The target is an archaeal peptidyl-prolyl cis-trans isomerase.

Target sequence: MPIKKGDKIKVEYTGTLEDGKVFDTSEGKPPLEFEVGAGKIIKGFDDAVIGMEKGQEKEIKLEPKDAYGDPNPQLVKKVPKDKLPQGQDPKPGMVLALGTPDGQQIPARITEVGDNDITIDLNHPLAGKTLTFKIKVV

Starting nanobody, numbered sequentially along the chain: QVQLVESGGGLVQPGGSLRLSCAASRSISRLDSAGWYRQAPGKERESVASHFYGGVIYYADSVKGRFTISRDNAKNTVYLQMNSLKPEDTAVYYCTTSQILYTDESWGQGTQVTVSS

Modelled complex:
Amino acid sequence: MPIKKGDKIKVEYTGTLEDGKVFDTSEGKPPLEFEVGAGKIIKGFDDAVIGMEKGQEKEIKLEPKDAYGDPNPQLVKKVPKDKLPQGQDPKPGMVLALGTPDGQQIPARITEVGDNDITIDLNHPLAGKTLTFKIKVV
Amino acid sequence: QVQLVESGGGLVQPGGSLRLSCAASRSISRLDSAGWYRQAPGKERESVASHFYGGVIYYADSVKGRFTISRDNAKNTVYLQMNSLKPEDTAVYYCTTSQILYTDESWGQGTQVTVSS
Repeated sequence: MPIKKGDKIKVEYTGTLEDGKVFDTSEGKPPLEFEVGAGKIIKGFDDAVIGMEKGQEKEIKLEPKDAYGDPNPQLVKKVPKDKLPQGQDPKPGMVLALGTPDGQQIPARITEVGDNDITIDLNHPLAGKTLTFKIKVV
Repeated sequence: QVQLVESGGGLVQPGGSLRLSCAASRSISRLDSAGWYRQAPGKERESVASHFYGGVIYYADSVKGRFTISRDNAKNTVYLQMNSLKPEDTAVYYCTTSQILYTDESWGQGTQVTVSS
């Protein structure tokens, strides 16, 4: 029977970036299980499984709006180097843990190192990325 | 549904040790993050330890040197080793994950840790 909104399904998948690198896969792991259309899975993936049947495979390409969105420029910030933990040598590509005013901790990626500050990016690591998924309903 | 089930809490004397486990229903990938929060009675929930994507680890100042977060990806499990426990560590400890494909963080039900002199 074709998959419809409200169905609880299992899928195998492999996700790749535009350069062909795998960013996530269910291979060697339990299949992804979710309720279709419940808003718990990124929109483009959730939408793509509607109408598929068990055993069917599909390849989809999701632009940022259907995946993790465009990068938000307000989530790119400059931080003074003297606020970094002692003994750190900041380099582009490093990830830091930052405290928020409400007591949470969030990851931040260094994108640029200046003389007296660093530029950090608080966006999701896949924001702005076009994602390709191979999906198989199991 | 990512389901998170914490275990390993209990009553322990000051100076003792406990190891908390958090079993996840879905594999934890390298772009996923996981962490532990705690909430004592009458207090706000606070971050204790986090294992973020990119391999970066955070510890609250109050637990540095005493607690160790780790992941066993083969078992889909996140651990919190708690050594040299103090009465101030008494709280409900919650596991969290932020996993690729899911839109929201997942939270466990919590496990009670009581350190009683």

All structures and binding effects described here are computed predictions, not measurements.

Problem: Binder I100, in CDR3, rests against target F23 and D24. Does I100V give the target a stronger partner than the starting design?

Solution: No, the predicted partner is equivalent, and the starting design remains the running best. Valine reaches the same residues, so isoleucine's extra carbon seems to add little.

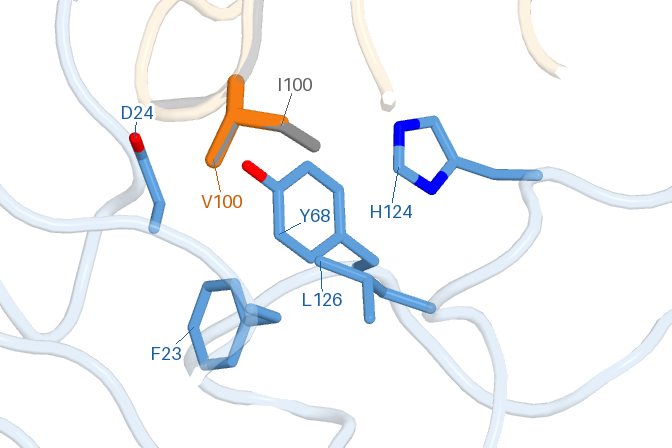
I100V is shown with the old side chain in gray, the new one in orange, and target F23, D24, Y68, H124 and L126 in blue. These views use one predicted model apiece and draw its polar contacts as dashes; a bond that most other predictions lack is treated as absent in the text.

Problem: Would I100R, which brings a long, positive side chain to that spot beside target F23 and D24, make binding worse or better?

Solution: Worse, by prediction, so I100 stays. Arginine adds a hydrogen bond to the F23 backbone and a salt bridge with D24. However, binder R26 loses its own bridge to D24 and its contacts with target Y13 and L32. The new arginine probably gains its partner at R26's expense.

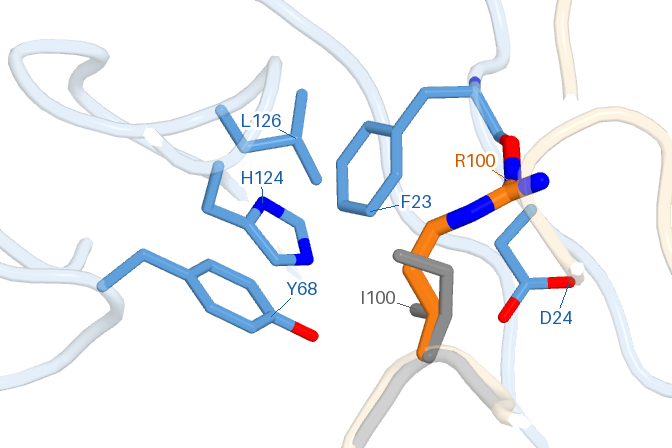
I100R is shown with target F23, D24 and Y68.

Problem: Binder T103, in CDR3, lies against target K40 and I41 and hydrogen-bonds to the backbones of G39 and K40. Can T103V be made without losing binding?

Solution: Yes, binding is expected to improve, and T103V joins the running best. Valine keeps the packing and the backbone-to-backbone bond with K40 but gives up the bond to G39. Elsewhere, binder R26 loses its salt bridge to target D24, and binder Y58 its contact with target A97. These changes do not explain the gain.

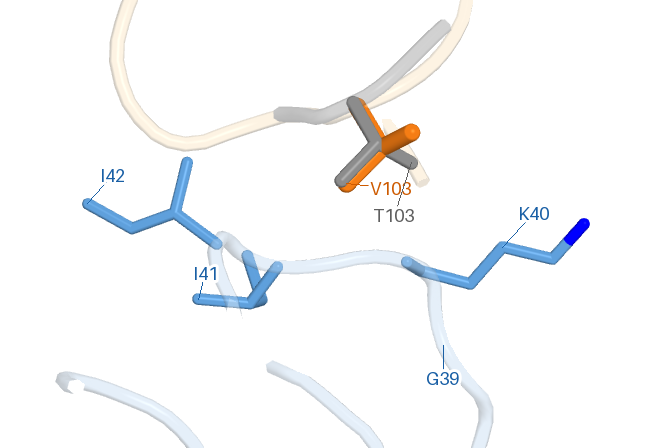
T103V is shown with target G39, K40, I41 and I42.

Problem: With V103 in place, binder I100 still meets target F23 and D24. Does I100V make a stronger partner in this setting?

Solution: No, an equivalent one in the prediction, and the swap is set aside. The contacts are unchanged, suggesting that either branched side chain covers this patch.

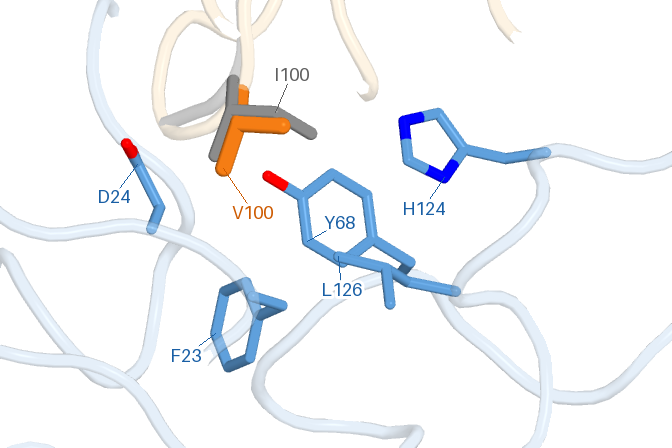
I100V appears beside target F23, D24 and L126.

Problem: Binder I57, in CDR2, has no consistent contact with the target. Would I57T weaken binding or strengthen it?

Solution: Neither, as modelled, so the running best is unchanged. The smaller, polar threonine only grazes target A97, probably too lightly to matter. Binder D104 gains a salt bridge with target K40, while binder R26 comes away from target Y13.

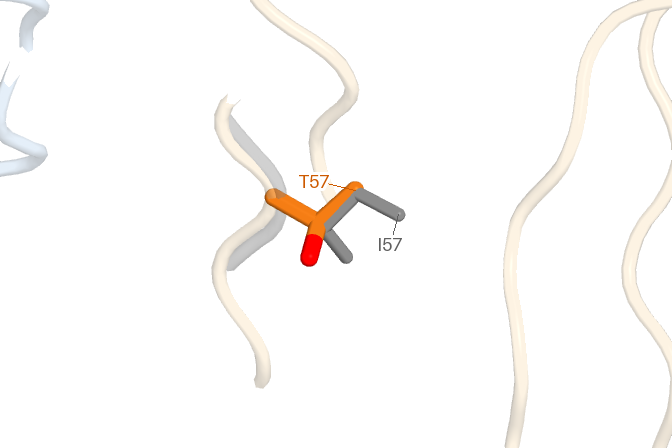
I57T is shown with no target residue close enough to draw.

Problem: Binder I28, in CDR1, also lacks a stable target contact. Can it take the aromatic swap I28F without a loss of binding?

Solution: Yes, predicted binding improves, and I28F is carried forward. The ring merely brushes target K29, which hardly explains the gain. An effect on the loop's shape is possible, but that is a guess.

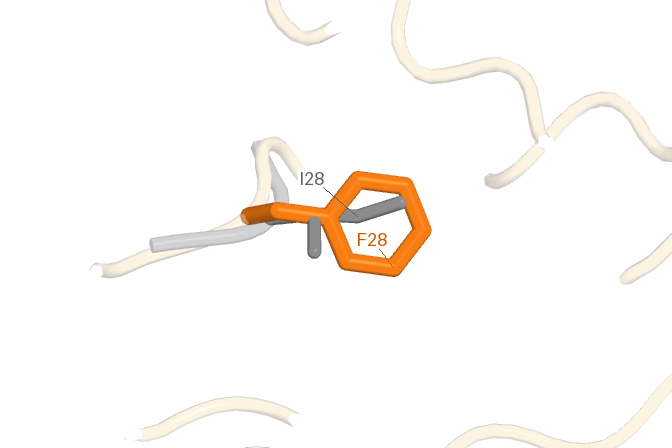
I28F is shown without target residues, as none lies near enough.

Problem: The running best now carries F28 and V103, with I100 still against target F23 and D24. Does I100V give a stronger partner here?

Solution: No, the computed result is again about the same, and I100 stays. Valine preserves both contacts, so this small trim appears tolerated across different backgrounds.

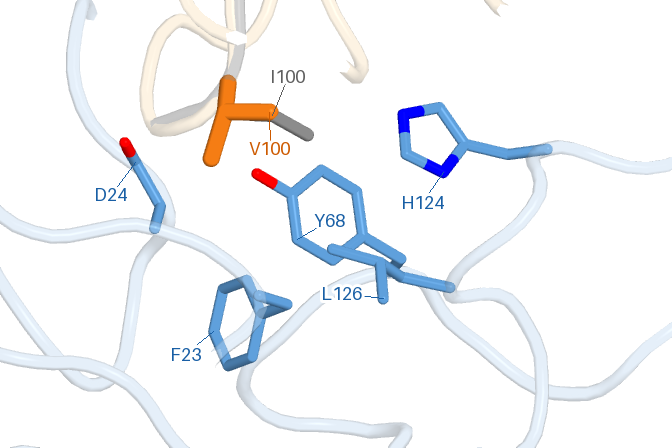
I100V is drawn among target F23, D24 and H124.

Problem: Binder V103 touches target K40 and I41 and shares a backbone hydrogen bond with K40. Would V103R make binding worse or better?

Solution: Neither, according to the prediction, and V103 is retained. Arginine keeps those contacts, bonds to the target's G39 backbone and reaches I42. The backbone pairing does not require a particular side chain, which may be why such different residues serve equally well.

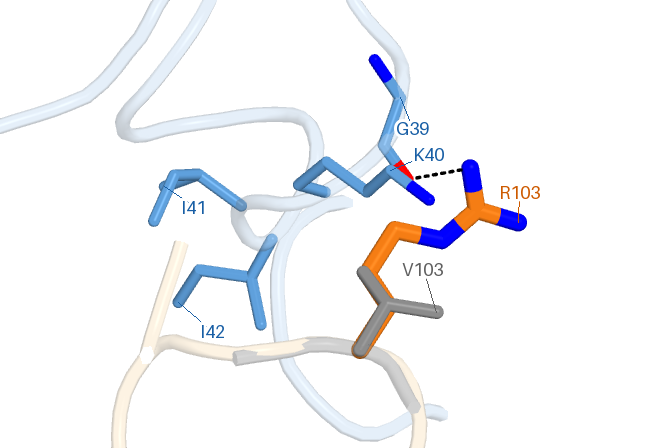
V103R is shown with target G39, K40, I41 and I42.

Problem: Binder L101, in CDR3, nestles among target Y13, I42, F45 and F133, with its backbone hydrogen-bonded to I42 and Y68. Can L101Y be made without sacrificing binding?

Solution: No, binding is predicted to drop, so L101 stays. Tyrosine keeps the backbone bonds, reaches target L32 and hydrogen-bonds to D24, but loses the packing against I42. Binder Y102 also gains a bond to the target's E33 backbone. This largely nonpolar pocket probably fits leucine better than a longer ring with a polar tip.

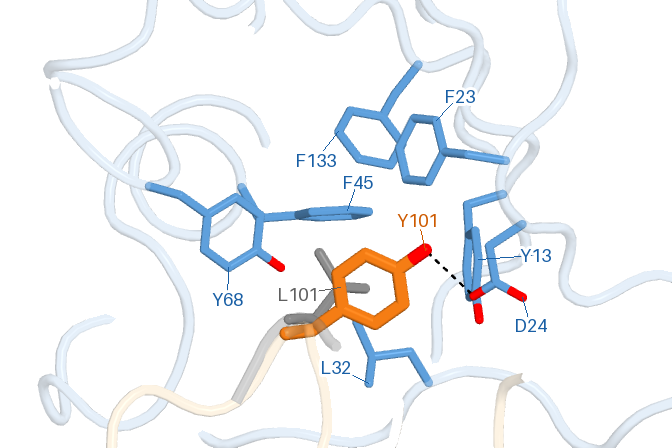
L101Y is shown among target Y13, D24, L32, F45 and F133.

Problem: Binder L31, in CDR1, contacts target L126, and binder Y102, in CDR3, lies against target L32 and I41. Do L31Q and Y102A together make a stronger partner?

Solution: No, a far weaker one by prediction, and both swaps are discarded. Q31 only skims target F23 and P125, and A102 scarcely reaches target K40 and I41. Lost hydrophobic packing is the likely cause, though this trial cannot divide the blame between the swaps.

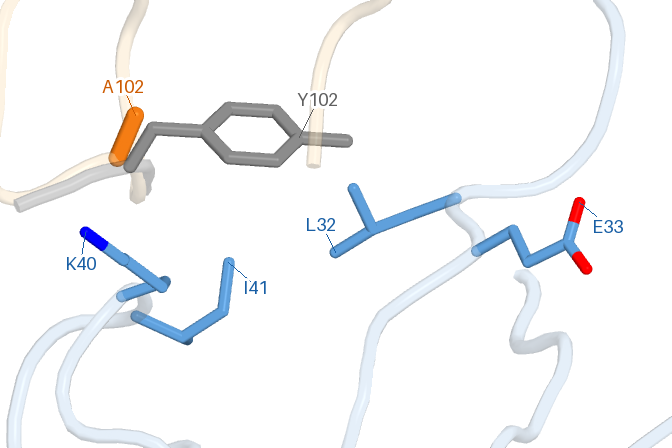
Y102A is shown with target L32, E33, K40 and I41.

Problem: Binder G54, in CDR2, makes glancing contact with target V95. Would G54I hurt binding or help it?

Solution: It hurts predicted binding, so G54 stays. Isoleucine settles against V95, and the contacts alone do not explain the loss. Glycine can adopt backbone angles that branched residues resist, and the loop may need that freedom.

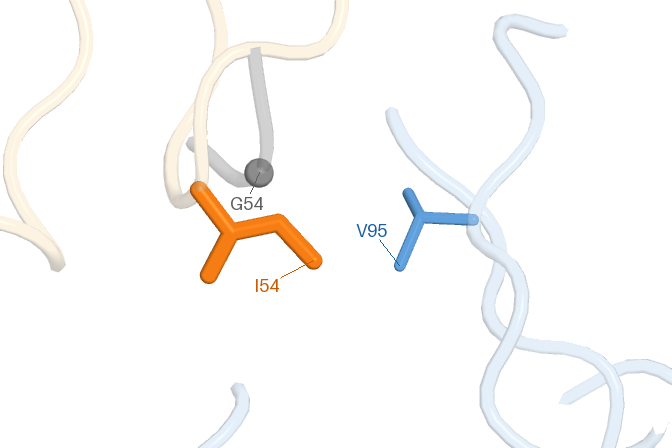
G54I is shown beside target V95.

Problem: Binder I100 sits against target F23 and D24. Can I100F put a ring there without costing binding?

Solution: No, a large drop is predicted, and the swap is rejected. Phenylalanine additionally reaches target Y68, L126 and F133, and contacts shift elsewhere, with binder Y53 leaving target V95. Taken with the arginine result, this suggests that a large residue here disturbs how the binder sits, even while touching more of the target.

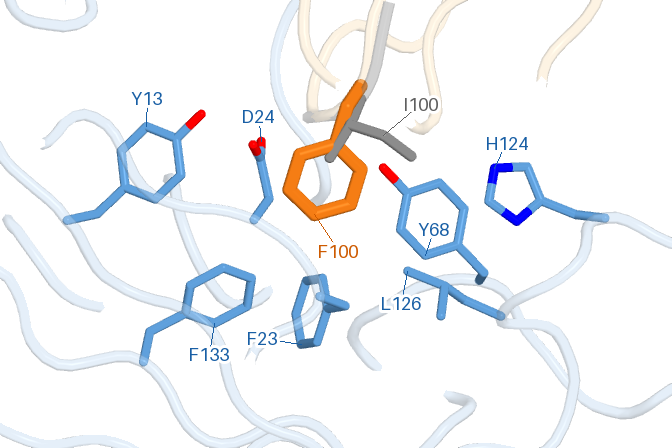
I100F is shown among target F23, D24, Y68, L126 and F133.

Problem: Binder Y58, in CDR2, leans on target A97 and Q105, and binder I100 on target F23 and D24. Does combining Y58F with I100V yield a stronger partner?

Solution: No, the modelled partner is equivalent, and neither swap is kept. Both new residues retain the old contacts, suggesting that the Y58 hydroxyl contributes little.

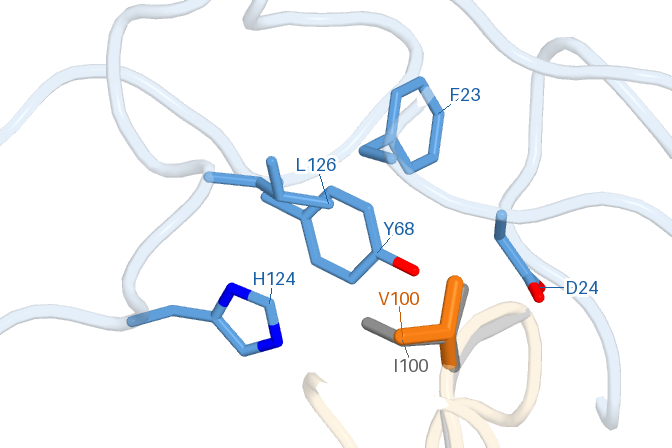
I100V is shown near target F23, D24 and Y68.

Problem: Binder R30, in CDR1, lightly touches target K21, V22 and F23. Would R30A make binding worse or better?

Solution: Neither, in the prediction, so R30 remains. Alanine makes no lasting target contact, which implies that arginine's light touch brings little net benefit.

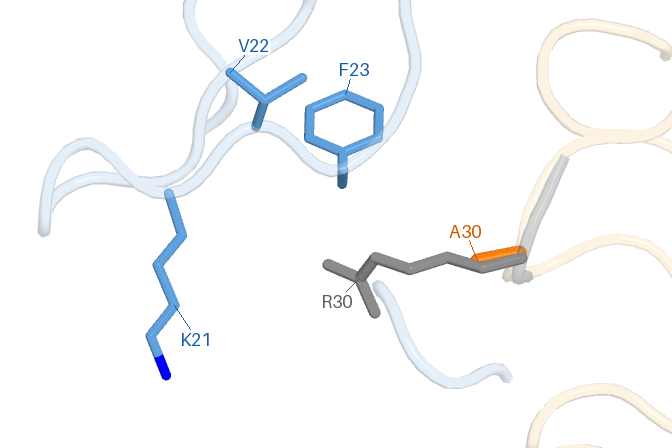
R30A is shown with target K21, V22 and F23.

Problem: Binder V103 lies along target K40 and I41, paired with the K40 backbone. Can the polar swap V103N be made without losing binding?

Solution: Yes, binding is expected to hold steady, though the running best keeps V103. Asparagine retains those contacts and adds hydrogen bonds to the target backbone at G39 and I41. Since valine, arginine and asparagine fare alike, hydrophobicity alone seems unable to explain valine's advantage over threonine.

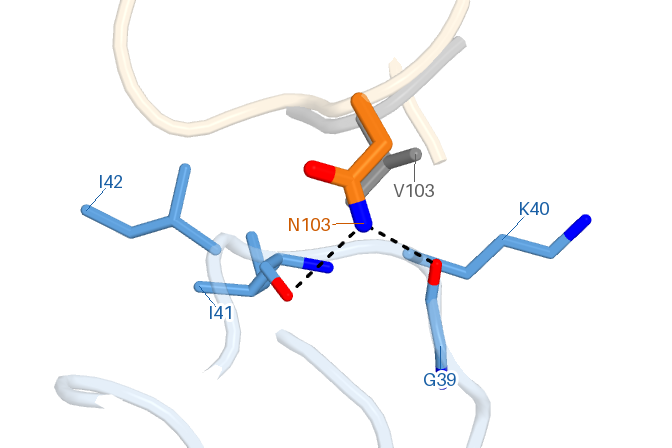
V103N is shown with target G39, K40, I41 and I42.

Problem: Binder Y53, in CDR2, spans target V95, P107 and P125. Does Y53I give the target a stronger partner?

Solution: No, the predicted partner is far weaker, so Y53 stays. Isoleucine holds on to P125 alone, and binder I100 shifts from target F23 toward Y68 and L126. Aromatic rings stack well against prolines, and a shorter, branched side chain probably cannot bridge this patch.

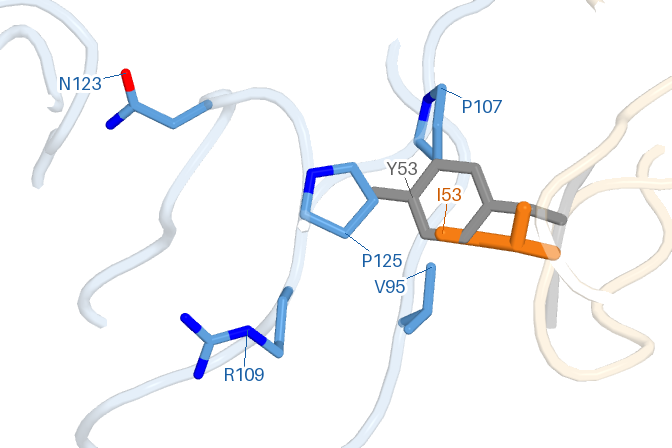
Y53I is shown with target V95, P107 and P125.

Problem: In CDR2, binder I57 has no regular target contact, while its neighbor Y58 rests on target A97 and Q105. Would I57T together with Y58G make binding worse or better?

Solution: Better, as computed, and both swaps enter the running best. T57 just grazes A97, and G58 only brushes A97 and Q105. However, binder V56 now meets A97, and the backbone of binder Y59 hydrogen-bonds to Q105. Removing the ring may let this stretch settle closer to the target. I57T alone changes little in an earlier background, but Y58G is not tested alone, so the gain belongs to the pair.

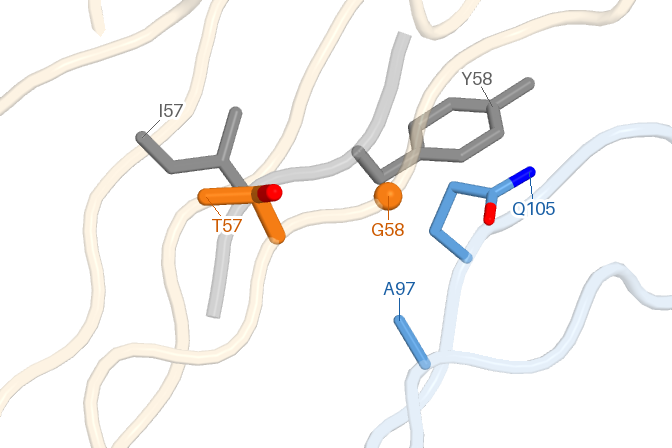
Y58G and I57T are shown with target A97 and Q105.

Problem: Binder G58 has only faint contact with target A97 and Q105. Can G58L be made without giving up binding?

Solution: No, predicted binding falls, and G58 stays. Leucine makes fuller contact with both residues, so the loss fits the idea that bulk here hinders a close approach.

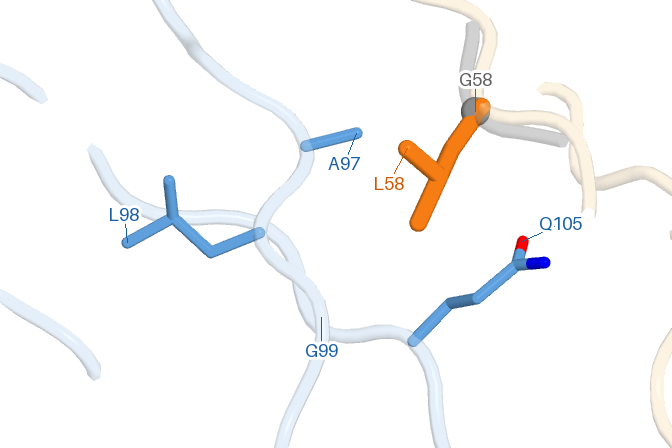
G58L is shown with target A97, L98, G99 and Q105.

The overall best design carries I28F, I57T, Y58G and T103V. It is predicted to bind far better than the starting design, and its interface is modelled with confidence.

Final sequence: QVQLVESGGGLVQPGGSLRLSCAASRSFSRLDSAGWYRQAPGKERESVASHFYGGVTGYADSVKGRFTISRDNAKNTVYLQMNSLKPEDTAVYYCTTSQILYVDESWGQGTQVTVSS

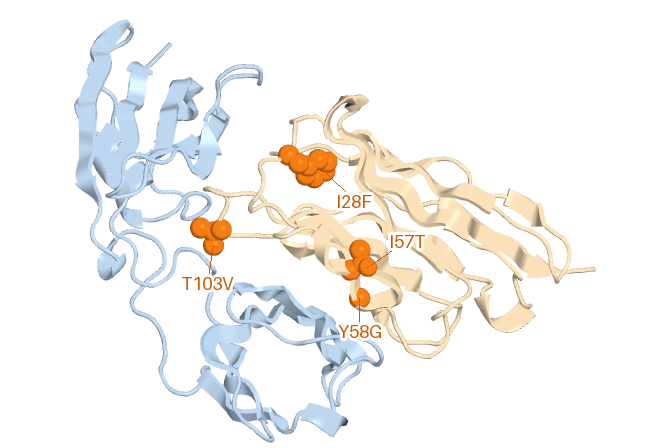
The final complex is shown with the target in pale blue, the binder in pale orange, and the side chains that differ from the start as orange spheres.

Against this target, the predictions favor a CDR3 anchored by well-fitted hydrophobic side chains and backbone hydrogen bonds. Leucine at binder position 101 suits the pocket of target Y13, I42, F45 and F133, and a compact isoleucine or valine at 100 suits target F23 and D24. Binder position 103 pairs with the target's K40 backbone and accepts valine, arginine or asparagine, with threonine less favored. Binder L31 and Y102 supply flanking hydrophobic contacts and are best kept, although they are tested only together.

In CDR2, the predictions favor an aromatic Y53 across target V95, P107 and P125, glycine at binder position 54, and glycine at 58 alongside T57. Binder F52 and V56 also cover the target surface around A97, but neither is varied. In CDR1, phenylalanine is favored at 28 for reasons the contacts leave unclear.

The swaps to avoid, by these predictions, are those that add bulk at binder positions 54, 58, 100 or 101, remove the ring at 53, or strip the packing from 31 and 102 together. Several of these add contacts and still lower predicted binding, so how a side chain fits appears to matter more than how much it touches.